# Nanobody variants against a Bacteroidota HNH nuclease domain-containing protein

The target is an HNH nuclease domain-containing protein from Bacteroidota.

Target sequence: MIPETHGSYAGLILHPKWKSKRKEIIERDNHRCIICSSKKGLQVHHRQYHFIYATKKFKVPWDYDNSLLITLCSKCHSRGHSKFKVPSLII

Starting nanobody, numbered sequentially along the chain: QVQLQESGGGLVQAGGSLRLSCTTSGFTSSYSGMSWFRQAPGEEREFVGAILNVEGFTDYADSVEGRFTISRDNAKNTFYLQMNSLKTEDTAVYYCARTDRAGAPLRLRESYDVWGQGTQVTVSS

Folding the sequences together gives this model.
Amino acid sequence: MIPETHGSYAGLILHPKWKSKRKEIIERDNHRCIICSSKKGLQVHHRQYHFIYATKKFKVPWDYDNSLLITLCSKCHSRGHSKFKVPSLII
Amino acid sequence: QVQLQESGGGLVQAGGSLRLSCTTSGFTSSYSGMSWFRQAPGEEREFVGAILNVEGFTDYADSVEGRFTISRDNAKNTFYLQMNSLKTEDTAVYYCARTDRAGAPLRLRESYDVWGQGTQVTVSS
Repeated sequence: MIPETHGSYAGLILHPKWKSKRKEIIERDNHRCIICSSKKGLQVHHRQYHFIYATKKFKVPWDYDNSLLITLCSKCHSRGHSKFKVPSLII
Repeated sequence: QVQLQESGGGLVQAGGSLRLSCTTSGFTSSYSGMSWFRQAPGEEREFVGAILNVEGFTDYADSVEGRFTISRDNAKNTFYLQMNSLKTEDTAVYYCARTDRAGAPLRLRESYDVWGQGTQVTVSS
């Protein structure tokens, strides 16, 4: 059974490890949205989420390989999520 | 090895439509990007549009926005460019391209590691 939500991430985005991971990804992506190259409103997008069967929780947001994270501007991020739900995998 | 093969090019009257296909082997990554570029004689290859593989997020050059649509069929490992309301200015060789690098900017030609051979699109008035 895979939950459809990752709502527990809301509090974790303030964690120092998330802030560090976010900075790392944005620097890798040259401070630009990878889709449209905008420098405005940059956010880090998880391309998938991992649900840990043993603990019944999603992995913390910083515990992902960098290839699963990309930088998007707020416009591309909002537009994409209106049409796309990020897949979840059980681990 | 990743290989790309375009098809669907040809001659079409202005105002008409054409659908290009790009078949990729070994395309399995959720973080891959795919794009279409085009090149008219004597000009540089220019960006037409791109899609993030898993997310389906798209972006288009201003010159084709609203007329061209990128889609894909993962079951067939095929990537499409639907071109509507074609203009003579759309005449070019169209190339599909692929990047497996998560952070590669999708609008930049340099982001792409694998290219197809191209398919000619000619729009007559």

Every structure and binding outcome described here is computed, not measured.

## Candidate 1: glutamate 55 to glutamine

The nanobody's Glu55, in CDR2, forms a salt bridge with target Arg47, hydrogen-bonds to His45, and rests against His45 and Phe84. Introducing glutamine is predicted to lower binding, so the starting nanobody remains the working design. No reliable complex emerges. Glutamine keeps the length but drops the charge, which suggests that the salt bridge matters.

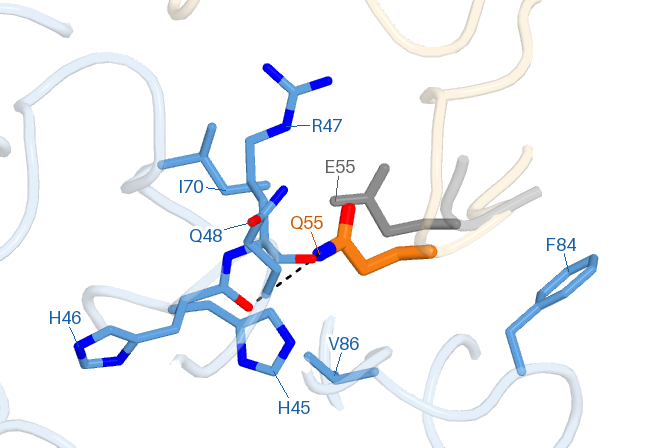
Glutamate 55 to glutamine near target His45, Arg47 and Phe84, with the old side chain gray, the new one orange and target residues blue. Only one of the repeated predictions is pictured each time, with dashes for its possible hydrogen bonds; the discussion ignores those that don't recur across predictions.

## Candidate 2: glutamate 55 to threonine

This swap puts a short, branched side chain where Glu55 reaches target His45, Arg47 and Phe84. Predicted binding after the swap: reduced, tentatively. The nanobody's placement is uncertain, but threonine probably lacks both the reach and the charge to engage Arg47.

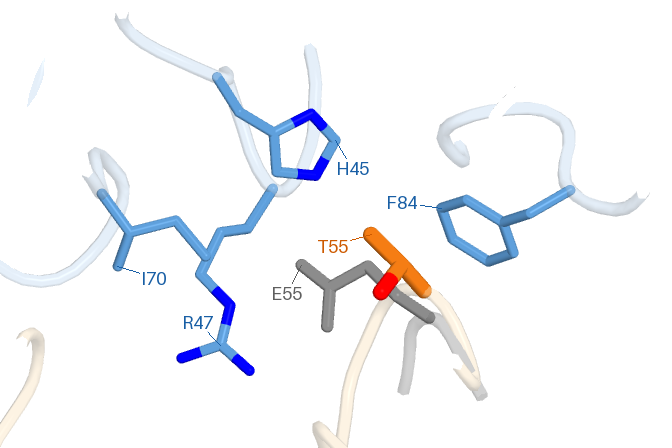
Glutamate 55 to threonine, overlaid on the earlier pose, with target His45, Arg47 and Phe84.

## Candidate 3: phenylalanine 57 to arginine

Phe57 in CDR2 lies against target Ile35, Leu72, Gly80 and Phe84. Computed affinity with arginine is reduced, and Phe57 stays. The candidate has no dependable bound structure. A charged group is likely a poor substitute for an aromatic ring on this nonpolar patch.

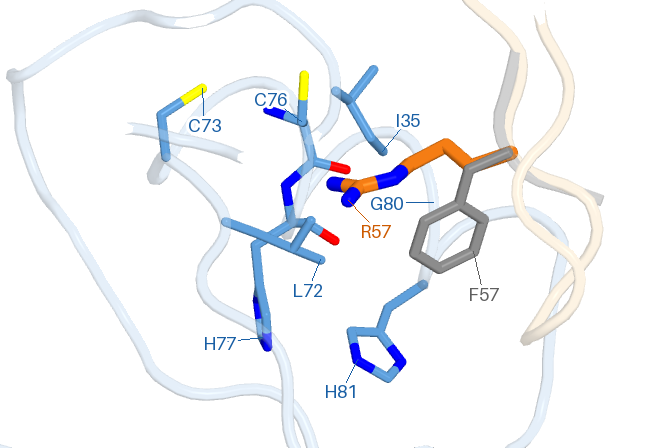
Phenylalanine 57 to arginine, overlaid on the earlier pose, with target Ile35, Leu72 and Gly80.

## Candidate 4: leucine 106 to methionine

Leu106 in CDR3 makes a backbone-to-backbone hydrogen bond with target Ile34 and leans on Ile35. Introducing methionine is expected to weaken binding, so leucine is kept. The new contacts cannot be trusted, but a longer, more flexible side chain may fit less snugly here.

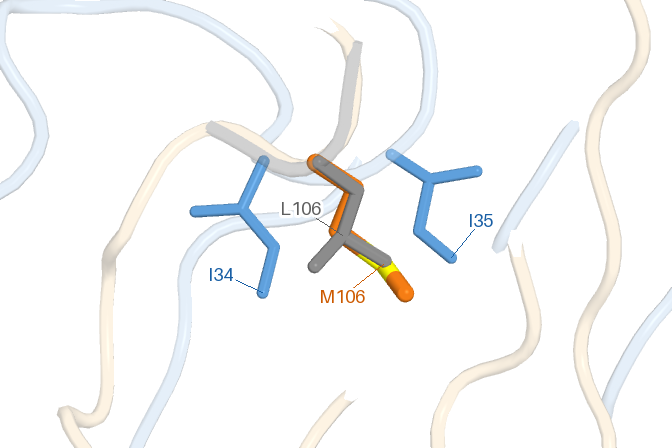
Leucine 106 to methionine beside target Ile34 and Ile35.

## Candidate 5: glutamate 55 to aspartate

Aspartate keeps the charge of Glu55 while shortening the side chain that meets target His45, Arg47 and Phe84. Modelled binding after the swap: reduced, tentatively. No clear binding mode appears. Charge alone seems insufficient, perhaps because the carboxylate needs glutamate's length to reach its partners.

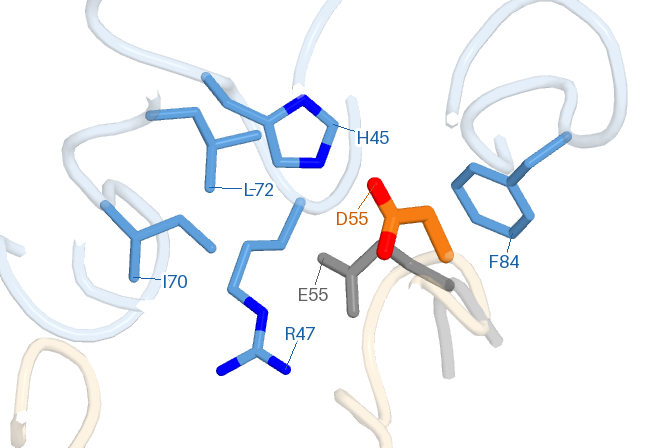
Glutamate 55 to aspartate, overlaid on the earlier pose, with target His45, Arg47 and Phe84.

## Candidate 6: serine 32 to phenylalanine

Ser32 in CDR1 only grazes target Arg47. Predicted affinity with phenylalanine is greatly improved, and this candidate becomes the working design.

The ring settles against target Ile34, Arg47 and Ile70, while the nanobody's Leu52 trades its contact with Ile70 for one with Ile34. In this background, the gain may come from replacing a small polar group with a ring that covers hydrophobic surface.

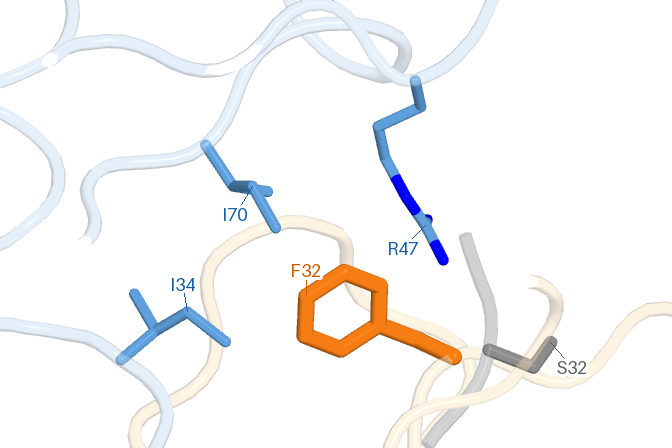
Serine 32 to phenylalanine among target Ile34, Arg47 and Ile70.

## Candidate 7: glutamate 55 to tyrosine

In the new working design, Glu55 still pairs with target Arg47, hydrogen-bonds to His45 and touches Phe84. Introducing tyrosine is predicted to lower binding sharply, and glutamate stays. The complex is poorly defined. Tyrosine removes the negative charge, and its bulk may also crowd the site.

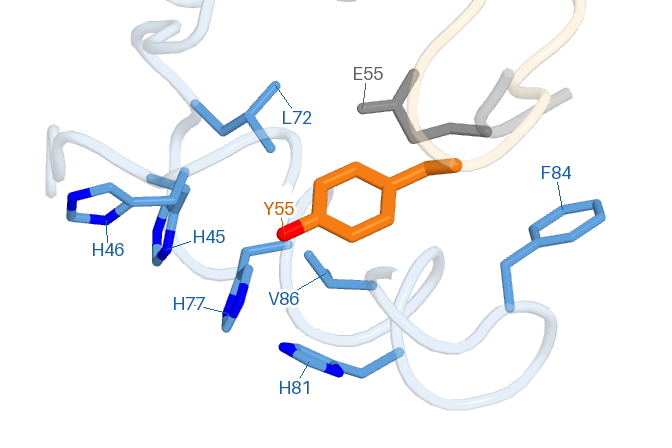
Glutamate 55 to tyrosine near target His45, His77, His81 and Phe84.

## Candidate 8: valine 54 to leucine

Val54 in CDR2 sits against target Phe84. Computed binding after the swap to leucine: improved, tentatively. The working design now carries Leu54 along with Phe32.

Leucine keeps the Phe84 contact and also reaches target Arg47, although the nanobody's Asn53 loses a backbone hydrogen bond to that arginine. The extra packing from the longer side chain apparently outweighs the loss.

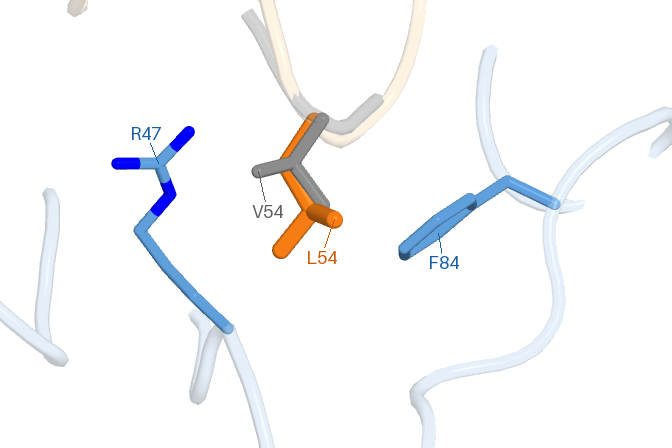
Valine 54 to leucine beside target Arg47 and Phe84.

## Candidate 9: glycine 103 to arginine

Gly103 in CDR3 lightly brushes target Arg28, Asp29, Ile34 and Ile70. Modelled affinity with arginine is much reduced, so the swap is dropped. No convincing placement is found. There may be no room for a large side chain, or the loop may need glycine's backbone freedom.

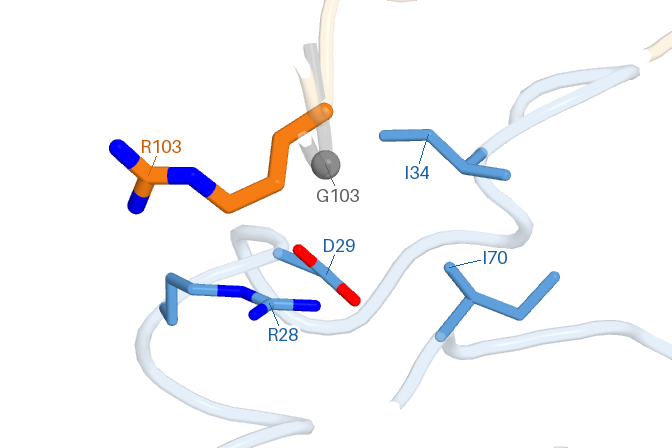
Glycine 103 to arginine near target Arg28, Asp29, Ile34 and Ile70.

## Candidate 10: proline 105 to leucine

Pro105 in CDR3 makes only marginal contact with target Ile34. Introducing leucine is expected to raise binding, and Leu105 joins the working design.

The new side chain lies against target Arg32 and Ile34, and the nanobody's Glu55 gains packing against target Arg47. Fuller coverage of Ile34 is a likely reason, though releasing proline's backbone constraint could also help.

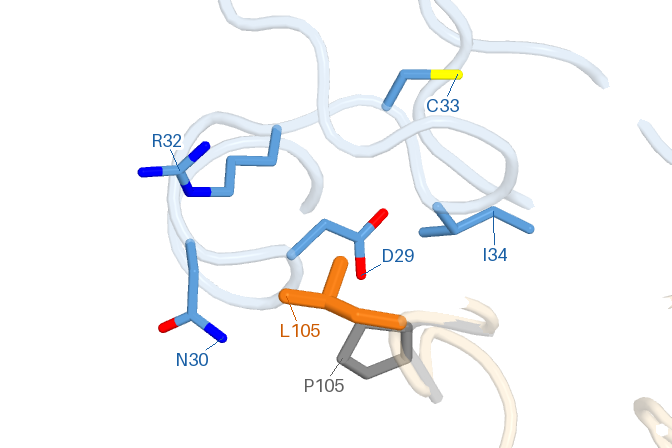
Proline 105 to leucine beside target Arg32, Cys33 and Ile34.

## Candidate 11: phenylalanine 32 to glycine

This swap removes the CDR1 ring that covers target Ile34, Arg47 and Ile70. Predicted binding afterward: about unchanged, tentatively. The working design keeps Phe32.

Gly32 scarcely reaches Arg47, and packing is lost between nanobody Glu55 and target Arg47, and between nanobody Leu106 and target Ile34. However, the nanobody's Tyr31 now rests on target Arg47, makes a backbone hydrogen bond to it, and hydrogen-bonds to target Gln48. Glycine's flexibility may let its neighbor make up for the missing ring.

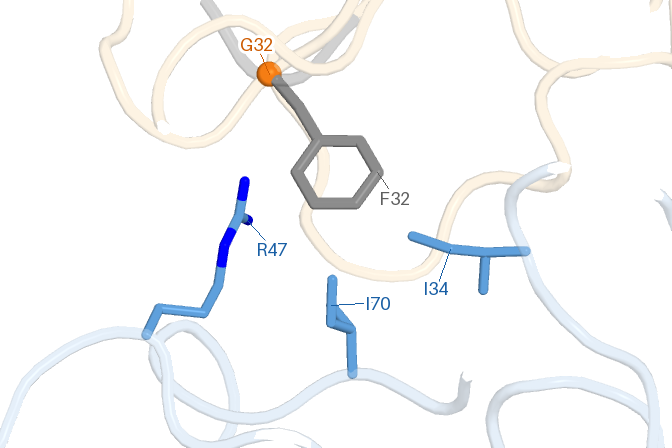
Phenylalanine 32 to glycine with target Ile34, Arg47 and Ile70.

## Candidate 12: aspartate 59 to isoleucine

Asp59 in CDR2 contacts target Ile35 and Cys36. Computed affinity with isoleucine is strongly reduced, and aspartate stays. The prediction offers no trustworthy complex, and the original contacts do not explain why a hydrophobic residue fares so poorly.

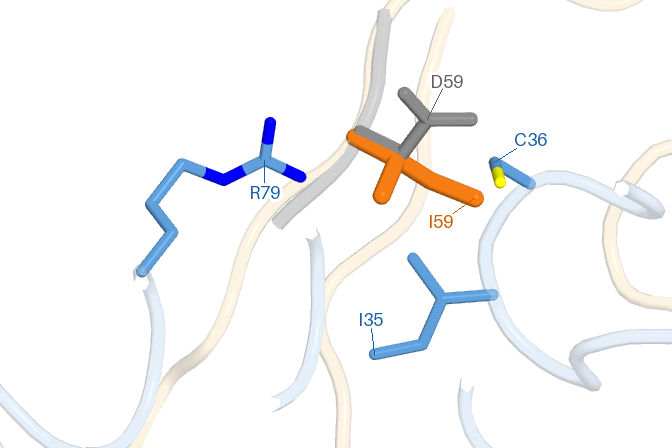
Aspartate 59 to isoleucine, overlaid on the earlier pose, with target Ile35, Cys36 and Arg79.

## Candidate 13: alanine 102 to glutamine

Ala102 in CDR3 is tucked against target Ser67. Introducing glutamine is predicted to lower binding greatly, so alanine is kept. The bound arrangement is unresolved, but a space suited to a methyl group may be too tight for glutamine.

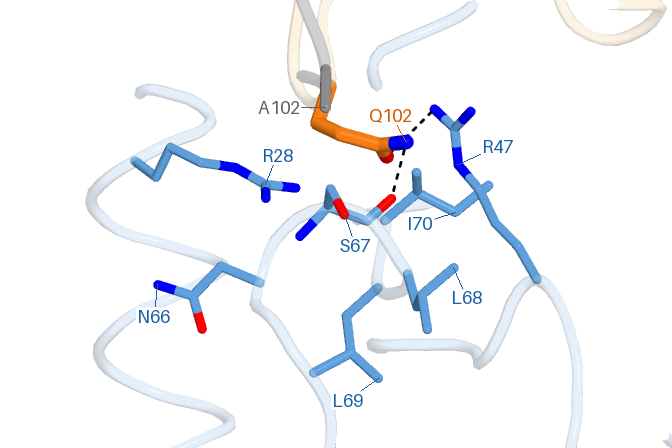
Alanine 102 to glutamine near target Arg28, Ser67 and Ile70.

## Candidate 14: phenylalanine 32 to leucine

Here a smaller hydrophobic side chain replaces the ring on target Ile34, Arg47 and Ile70. Modelled binding after the swap: reduced, tentatively. Phe32 stays.

Leu32 touches only Ile34. The nanobody's Leu52 and Leu106 both lose their packing against that residue, and its Glu55 loses packing against target Arg47. Leucine plausibly offers neither the ring's coverage nor the loop adjustment that glycine allows.

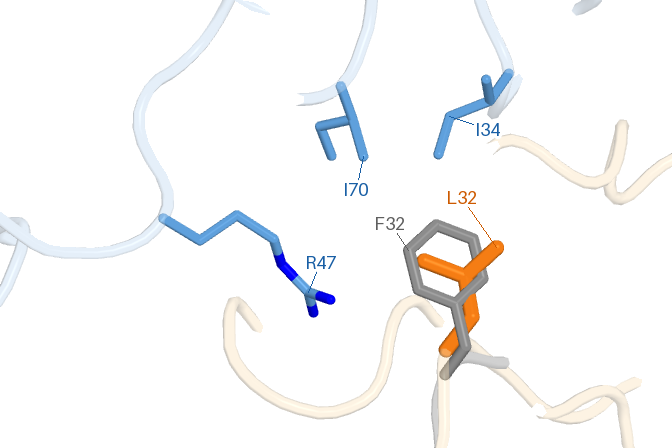
Phenylalanine 32 to leucine with target Ile34, Arg47 and Ile70.

## Candidate 15: leucine 106 to isoleucine

The working design's Leu106 lies against target Ile34 and Ile35 and keeps its backbone hydrogen bond to Ile34. Expected affinity with isoleucine is far lower, and the swap is dropped. No credible docking results. Since methionine also loses ground, the site probably depends on leucine's shape as well as its hydrophobicity.

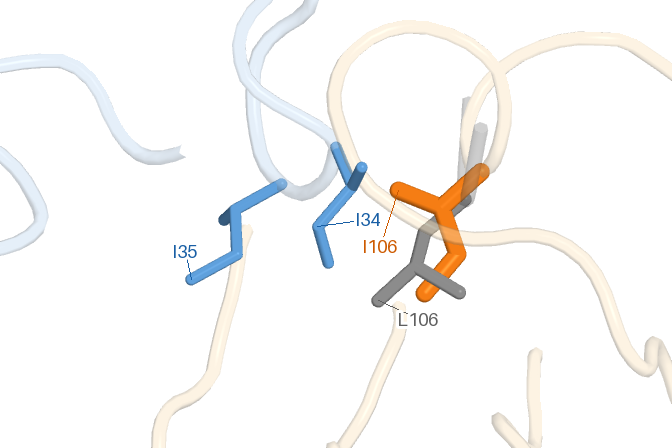
Leucine 106 to isoleucine, overlaid on the earlier pose, with target Ile34 and Ile35.

## Candidate 16: glycine 103 to aspartate

This swap adds an acidic side chain where Gly103 skims target Arg28, Asp29, Ile34 and Ile70. Introducing aspartate is predicted to weaken binding severely, and glycine stays. The binding geometry is uncertain. With both charges disfavored here, limited space or backbone shape is a likelier cause than the sign of the charge.

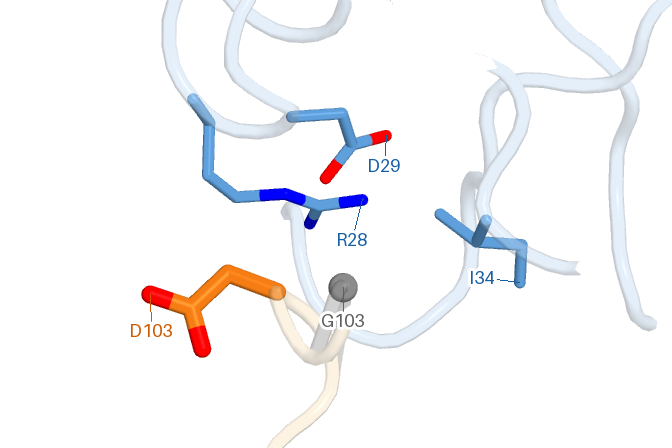
Glycine 103 to aspartate near target Arg28, Asp29 and Ile34.

## The final design and what the predictions favor

The best design is candidate 10, which combines serine 32 to phenylalanine, valine 54 to leucine and proline 105 to leucine. Its predicted binding is far better than that of the starting nanobody, and its interface is modelled with moderate confidence.

Final sequence: QVQLQESGGGLVQAGGSLRLSCTTSGFTSSYFGMSWFRQAPGEEREFVGAILNLEGFTDYADSVEGRFTISRDNAKNTFYLQMNSLKTEDTAVYYCARTDRAGALLRLRESYDVWGQGTQVTVSS

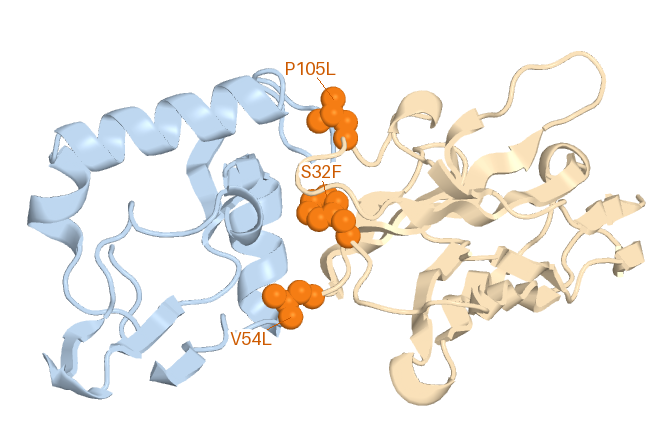
The whole final complex, with the target pale blue, the nanobody pale orange and the side chains that differ from the start as orange spheres.

The predictions favor a binder that covers the target's hydrophobic Ile34, Ile35, Ile70, Leu72 and Phe84. The nanobody does this with rings at positions 32 and 57 and leucines at 52, 54, 105 and 106. Position 32 has some latitude, since glycine roughly matches phenylalanine in the final background, while leucine falls short.

The main polar preference is glutamate at 55, whose charge and length appear to suit target His45 and Arg47. Backbone hydrogen bonds also link nanobody Leu106 to target Ile34 and nanobody Thr58 to target Arg79, though position 58, like 52, is untested.

Elsewhere in the nanobody, the predictions favor keeping Asp59 and the small Ala102 and Gly103. They disfavor shortening or neutralizing Glu55, arginine at 57, isoleucine at 59, glutamine at 102, charged side chains at 103, and even close substitutes for leucine at 106.